We began with a 73-residue helical minibinder set against the protein component of ribonuclease P from Candidatus Berkelbacteria.

Target sequence: MLKNIHRLRKSREIQRVFQKGKQTRSQNFIIRYLPSRNQVSRFAFVVGTKVDKRATRRNALKRQMREVVRKNLEKVPAGFDIIIIGNKIPNWPIEQKKIVDELGKLLLSLH

Starting binder: SEEEEMREIFQRLAKAAGNPEEVFELLAMLAKKFGPKKVKRFGASYFEENKVSENVSLLFDAFMDMAEEEEEE

The binder's fourth helix made most of the contacts. Its L58, L59 and A62 gathered around target F18, D65 hydrogen-bonded to the backbone of target V47, and several acidic side chains paired with the target's arginines and lysines. From the second helix, binder P20 and F24 leaned on target Q15. All structures and outcomes here were computed, and none was checked by experiment.

## Mutant 1: positions 19 and 69

The pair N19->M and E69->Q was predicted to be severely damaging. Binder N19 had no steady contact, while E69 had formed a salt bridge with target R66. Removing that charge may have hurt, but the mutant could not be placed reliably, and neither mutation was tested alone.

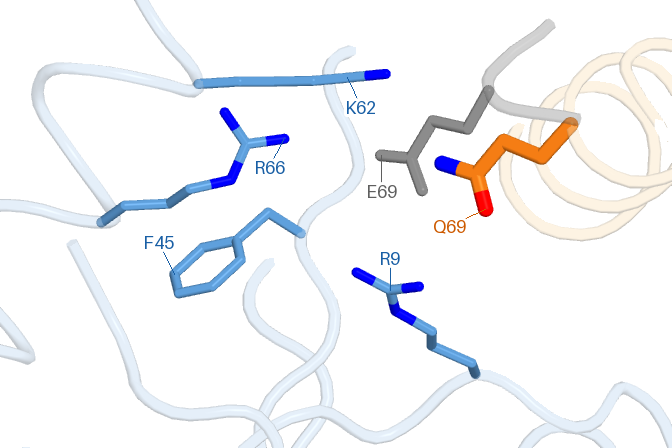
E69->Q near target R9, K62 and R66, with the old side chain gray, the new one orange and target residues blue. These views use one predicted model apiece and draw its polar contacts as dashes; the discussion ignores those that don't recur across predictions.

## Mutant 2: positions 54 and 61

Next came E54->L with D61->E, also predicted to be severely damaging. Leucine could not replace binder E54's salt bridge to target R25, and glutamate lengthened a side chain resting on target G48. Either might explain why no dependable pose emerged.

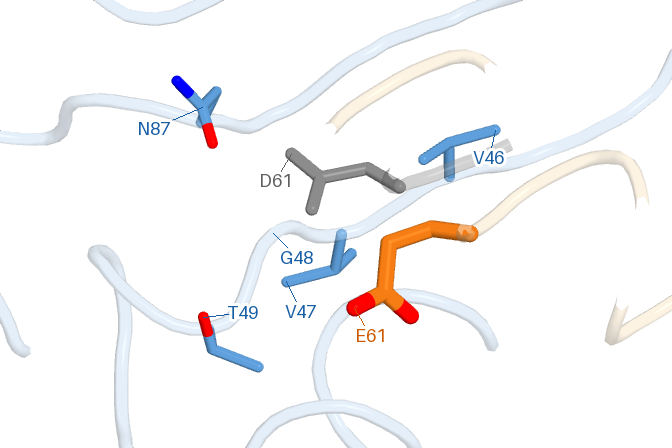
D61->E beside target V47, G48 and T49.

## Mutant 3: positions 20, 57 and 72

Together, P20->E, S57->F and E72->S were predicted to be highly damaging, leaving the binder's placement uncertain. Binder P20 had nestled against target Q15, F18 and Q19, whereas S57 and E72 made little contact. Trading that compact ring for a charged chain was a plausible cause.

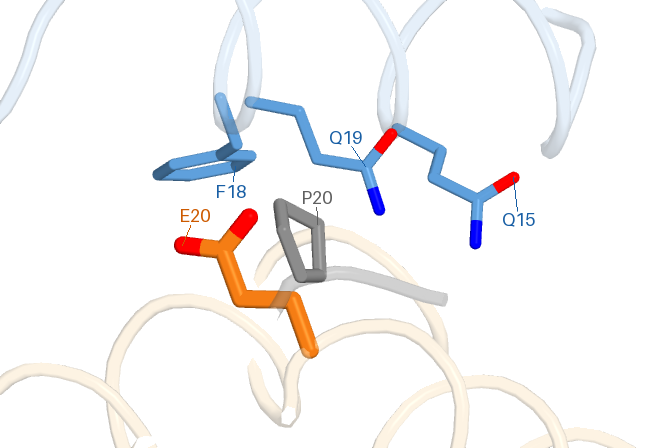
P20->E with target Q15, F18 and Q19.

## Mutant 4: position 54

On its own, E54->I was predicted to be severely damaging, again without a reliable pose. Isoleucine offered no charge to target R25 and suits helices less well than glutamate. With mutant 2, this suggested that the salt bridge helped anchor the starting design.

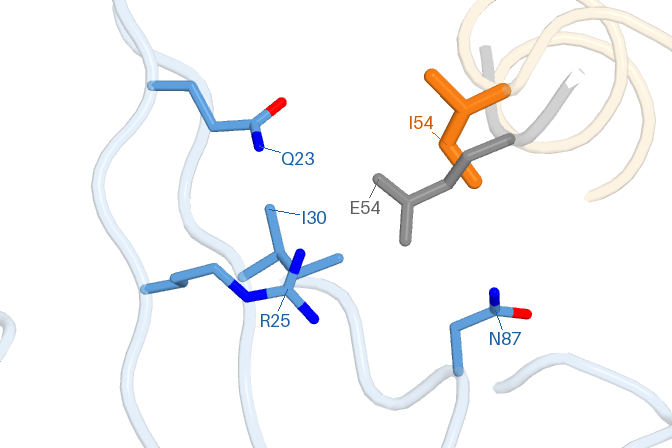
E54->I near target Q23, R25 and I30.

## Mutant 5: positions 59 and 62

Combining L59->F and A62->Q was predicted to be very damaging. Both binder positions had touched target F18, and both grew larger. Crowding around that ring seemed possible, though there was no trustworthy model to show it.

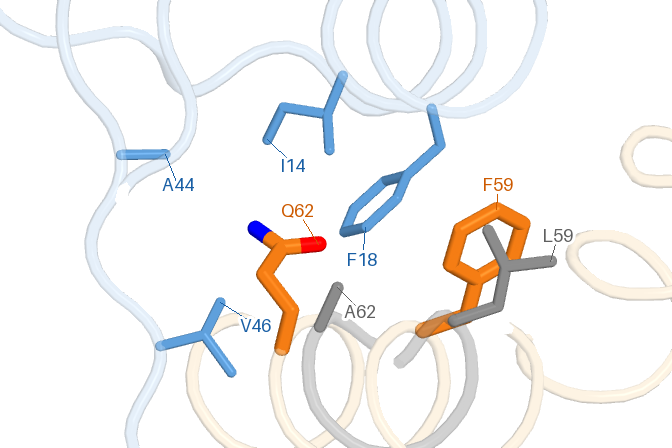
A62->Q and L59->F around target I14, F18 and V46.

## Mutant 6: position 65

The single mutation D65->T was predicted to be strongly advantageous. Threonine gave up the salt bridge to target K62 but packed against that residue, keeping the contact with target V46 and the hydrogen bond to the V47 backbone. A small, partly nonpolar side chain probably sat more comfortably there than a charge.

Elsewhere, binder A62 reached target V46, and binder N55 and E72 gained hydrogen bonds to target R32 and N59, respectively. This mutant became the current lead.

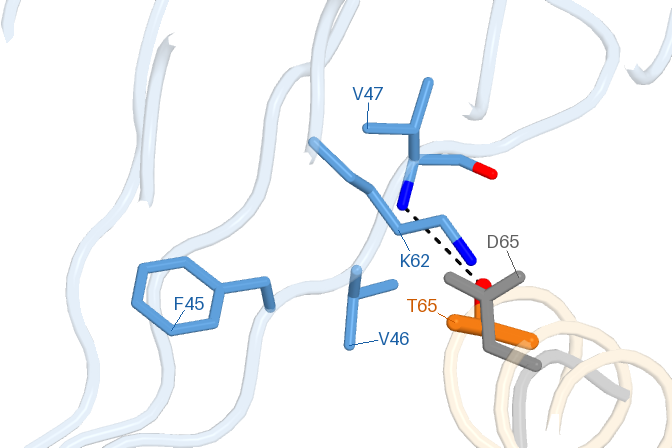
D65->T with target V46, V47 and K62.

## Mutant 7: positions 57 and 65

Against that new lead, S57->Q with T65->Q was predicted to be severely damaging. Binder position 57 lost a hydrogen bond to target K50. Binder Q65 still bonded to the target's V47 backbone and added a bond to its K62, but binder E54 switched from target R25 to K88. The longer side chains may have disturbed the overall fit.

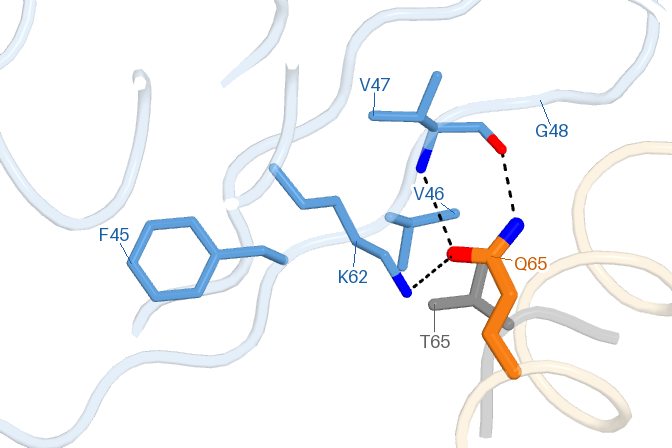
T65->Q with target V46, V47 and K62.

## Mutant 8: positions 20, 62 and 65

The trio P20->S, A62->P and T65->D was predicted to be highly damaging and gave no credible pose. It reversed the helpful threonine mutation, removed the proline beside target F18, and put another inside the binder's fourth helix, where it could break backbone hydrogen bonding. Any of these could have contributed.

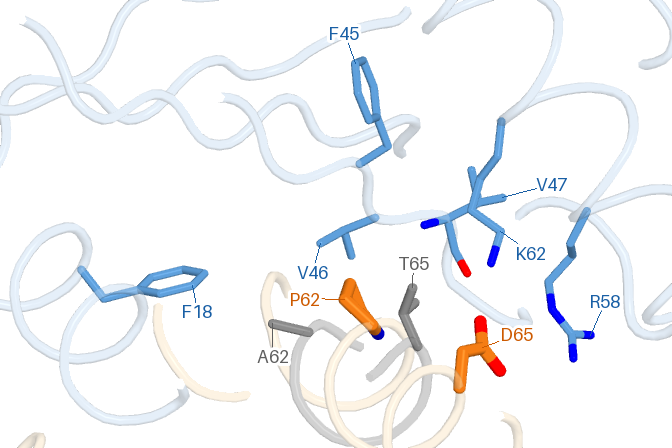
T65->D and A62->P, laid onto the earlier design's pose, near target F18, V46 and K62.

## Mutant 9: positions 59 and 73

Pairing L59->M with E73->Q was predicted to be advantageous. Binder M59 stayed against target F18, which binder F24 now touched too, while Q73 lost the salt bridge to target R9. Flexible methionine may have eased packing around the ring, although its share was not isolated. Both mutations entered the current lead.

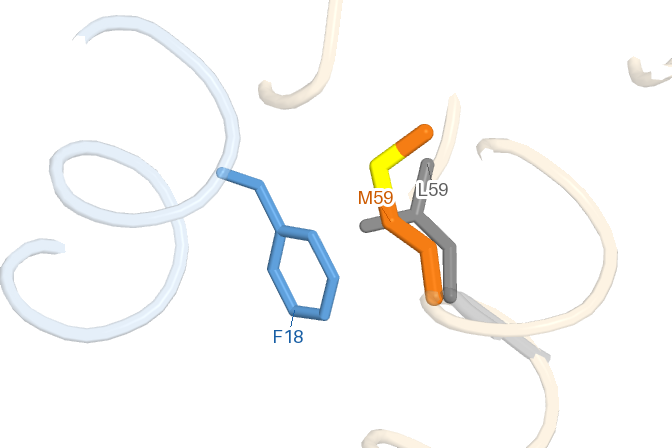
L59->M against target F18.

## Mutant 10: positions 24, 61 and 72

F24->H, D61->W and E72->L were jointly predicted to be severely damaging. Binder H24 left target I14 and F18 for S11 and R12, and binder P20 also lost F18. Binder W61 added contact with target T49, but L72 could not hydrogen-bond to target N59. Weaker nonpolar packing around target F18 was one likely cost.

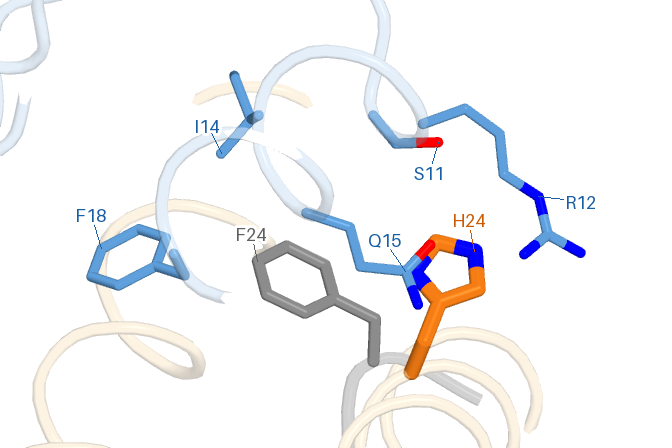
F24->H among target S11, R12, I14, Q15 and F18.

## Mutant 11: positions 21, 61 and 66

The combination of E21->N, D61->H and M66->L was predicted to be very damaging. Binder position 21 remained peripheral, H61 bonded to the target's V47 backbone, and L66 reached a nonpolar patch including target A44, V46 and I83. However, the binder shifted, pulling P20 off target Q15 and F18. The new contacts apparently did not compensate.

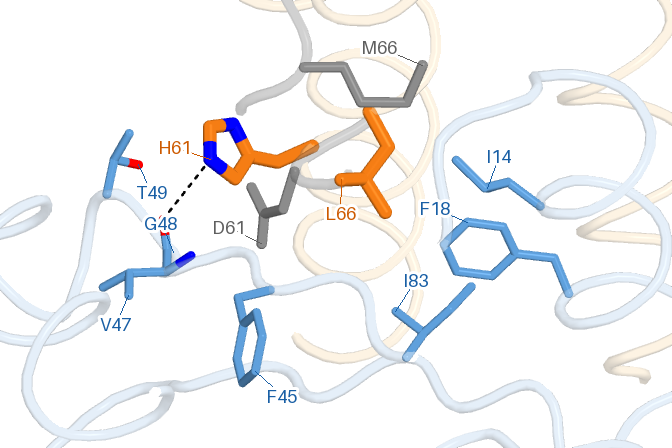
M66->L and D61->H near target I14, F18, V47, T49 and I83.

## Mutant 12: positions 24, 62 and 65

Introducing F24->W, A62->W and T65->V was predicted to be severely damaging, with no convincing placement. Two tryptophans may have overfilled the space around target F18. Valine also lacked threonine's hydroxyl, the likely partner of the target's V47 backbone.

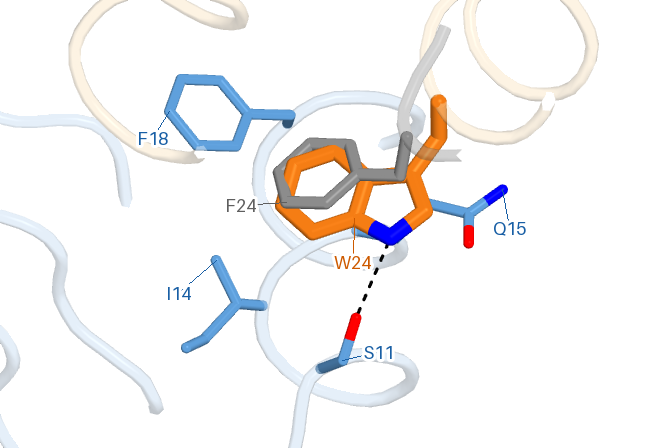
F24->W beside target I14, Q15 and F18.

## Mutant 13: position 58

Alone, L58->V was predicted to be damaging, though less drastically. The shorter side chain kept target F18 and I85 and touched N87, but no longer reached I30. Binder T65 also lost its bond to the target backbone, suggesting that reach at position 58 helped seat the whole helix.

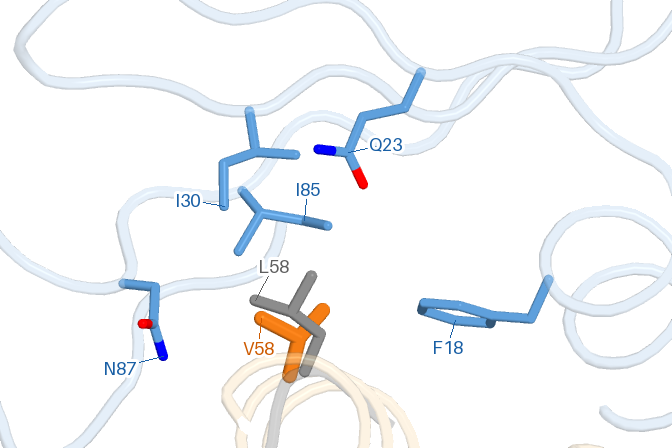
L58->V among target F18, I30, I85 and N87.

## Mutant 14: positions 40, 47 and 71

K40->M, F47->I and E71->A were together predicted to be advantageous. Binder K40 had rested on target T49, close to the like-charged target R58. Methionine kept the packing without the charge, so relief of repulsion was a reasonable but untested explanation. The other two positions had no steady contacts before or after. All three mutations joined the current lead.

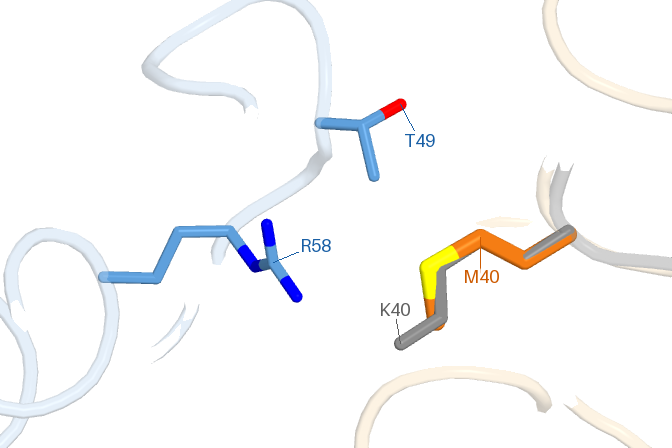
K40->M near target T49 and R58.

## Mutant 15: positions 24 and 65

F24->Y with T65->L was predicted to be highly damaging. Binder Y24 kept only target Q15, losing I14 and F18. Binder L65 lost the backbone hydrogen bond and reached target I14, A44 and I83 as the pose shifted. Extra nonpolar contact there seemingly could not replace the earlier arrangement.

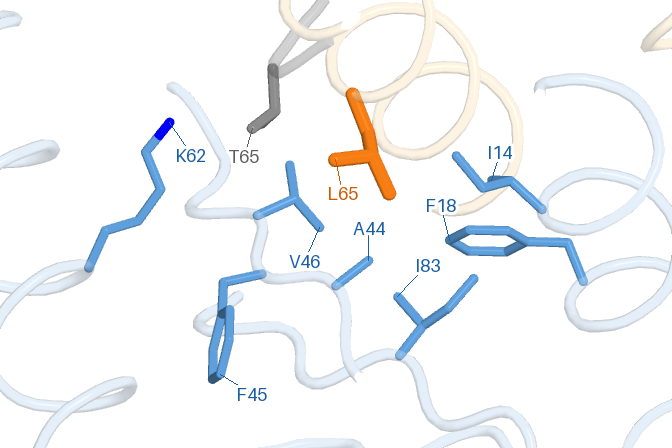
T65->L among target I14, A44, V46, K62 and I83.

## Mutant 16: positions 11, 21 and 44

Q11->K, E21->S and A44->S were predicted to be tolerated, with essentially no change. Binder position 11 stayed clear of the target, and 21 only grazed it. Binder S44 gained a hydrogen bond to target T49 without evident benefit, and the current lead stood.

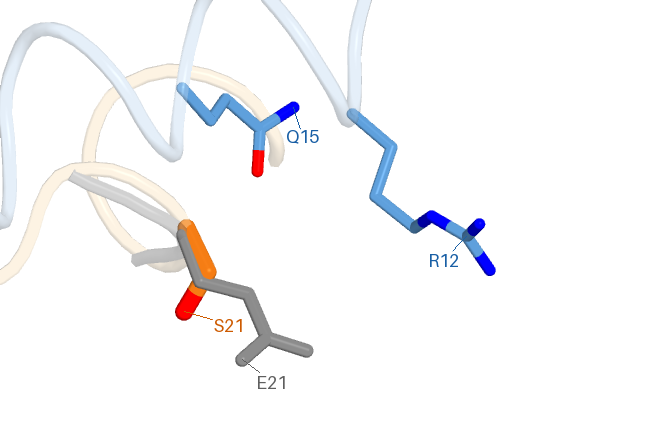
E21->S near target R12 and Q15.

## Mutant 17: positions 47 and 55

The pair I47->W and N55->W was predicted to be severely damaging. Binder position 55 lost its hydrogen bond to target R32, and neither tryptophan did more than brush the target. Their bulk may have disturbed the second helix, whose P20 came away from target Q15 and F18.

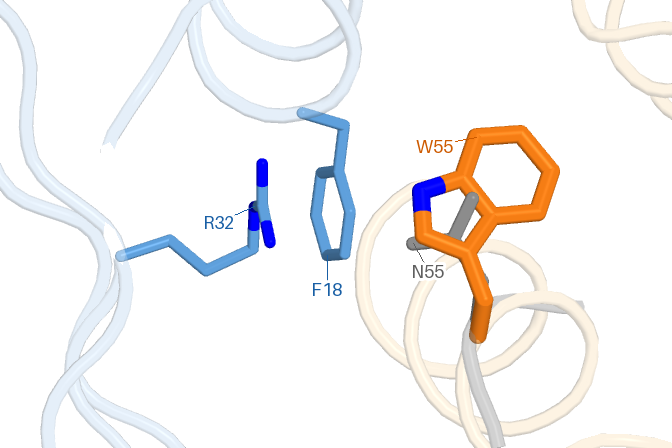
N55->W near target F18 and R32.

## Mutant 18: position 58

By itself, L58->Q was predicted to be tolerated, a neutral exchange. Glutamine preserved the packing with target F18, I30 and I85 and added hydrogen bonds to target Q23 and R32. Set beside valine, it suggested that length mattered more here than a purely nonpolar character. The current lead kept leucine.

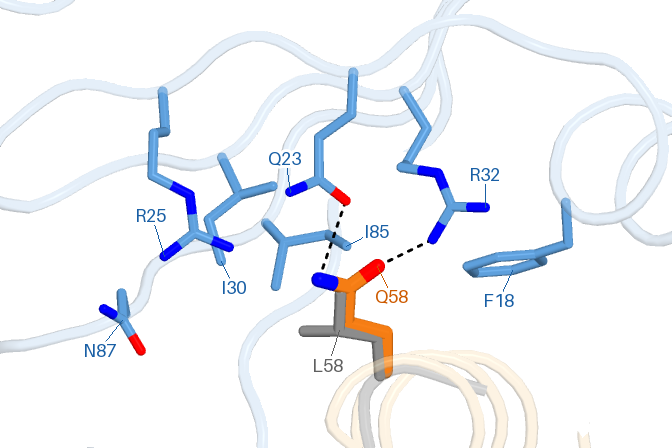
L58->Q with target F18, Q23, I30, R32 and I85.

## Mutant 19: position 19

N19->D was predicted to be tolerated, making little difference. This binder loop position had only brushed target Q19, and aspartate made no steady contact, so there was probably little to lose. It was not carried forward.

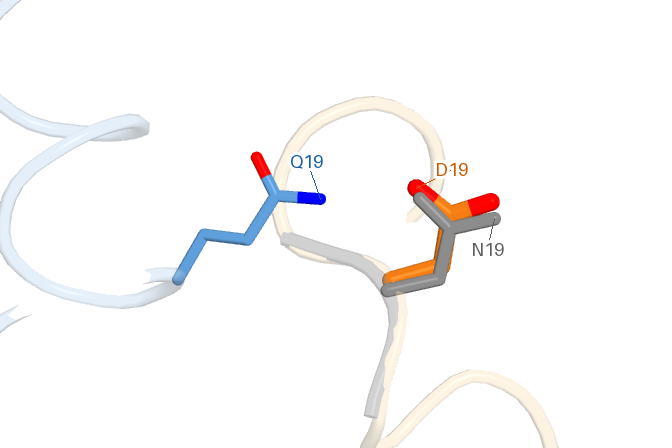
N19->D near target Q19.

## The design and its lessons

Mutant 14 was the best overall, with a predicted interface far better than the start's. It carried K40->M, F47->I, L59->M, D65->T, E71->A and E73->Q.

Final binder: SEEEEMREIFQRLAKAAGNPEEVFELLAMLAKKFGPKKVMRFGASYIEENKVSENVSLMFDAFMTMAEEEAEQ

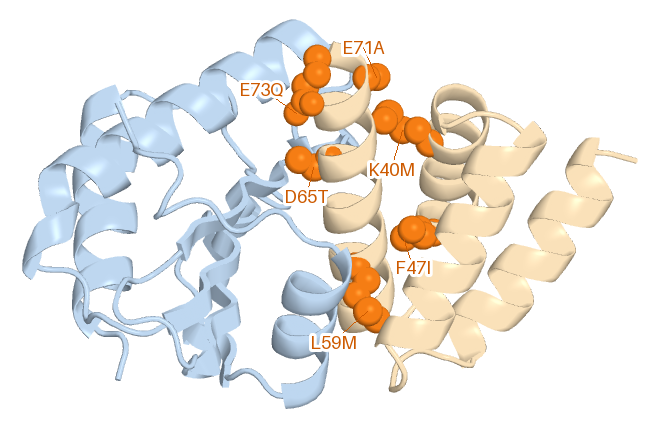
The final complex, with the target pale blue, the binder pale orange and side chains differing from the start as orange spheres.

The predictions favored a close fit around target F18, supplied by binder P20, F24, L58, M59 and a small A62. Position 58 needed enough length to reach target I30, as leucine and glutamine had. At binder position 65 they favored threonine, packing against target V46 and bonding to the V47 backbone, the only single mutation that brought a gain.

Around that core, the favored design kept binder E54 opposite target R25, binder N55 opposite target R32, and an uncharged residue at position 40 near target R58. The predictions argued against nonpolar replacements for binder E54, proline within the fourth helix, and added bulk near target F18, although the last two were seen only in combinations. Above all, they disfavored new contacts that came at the price of pulling binder P20 and F24 away from the target's F18.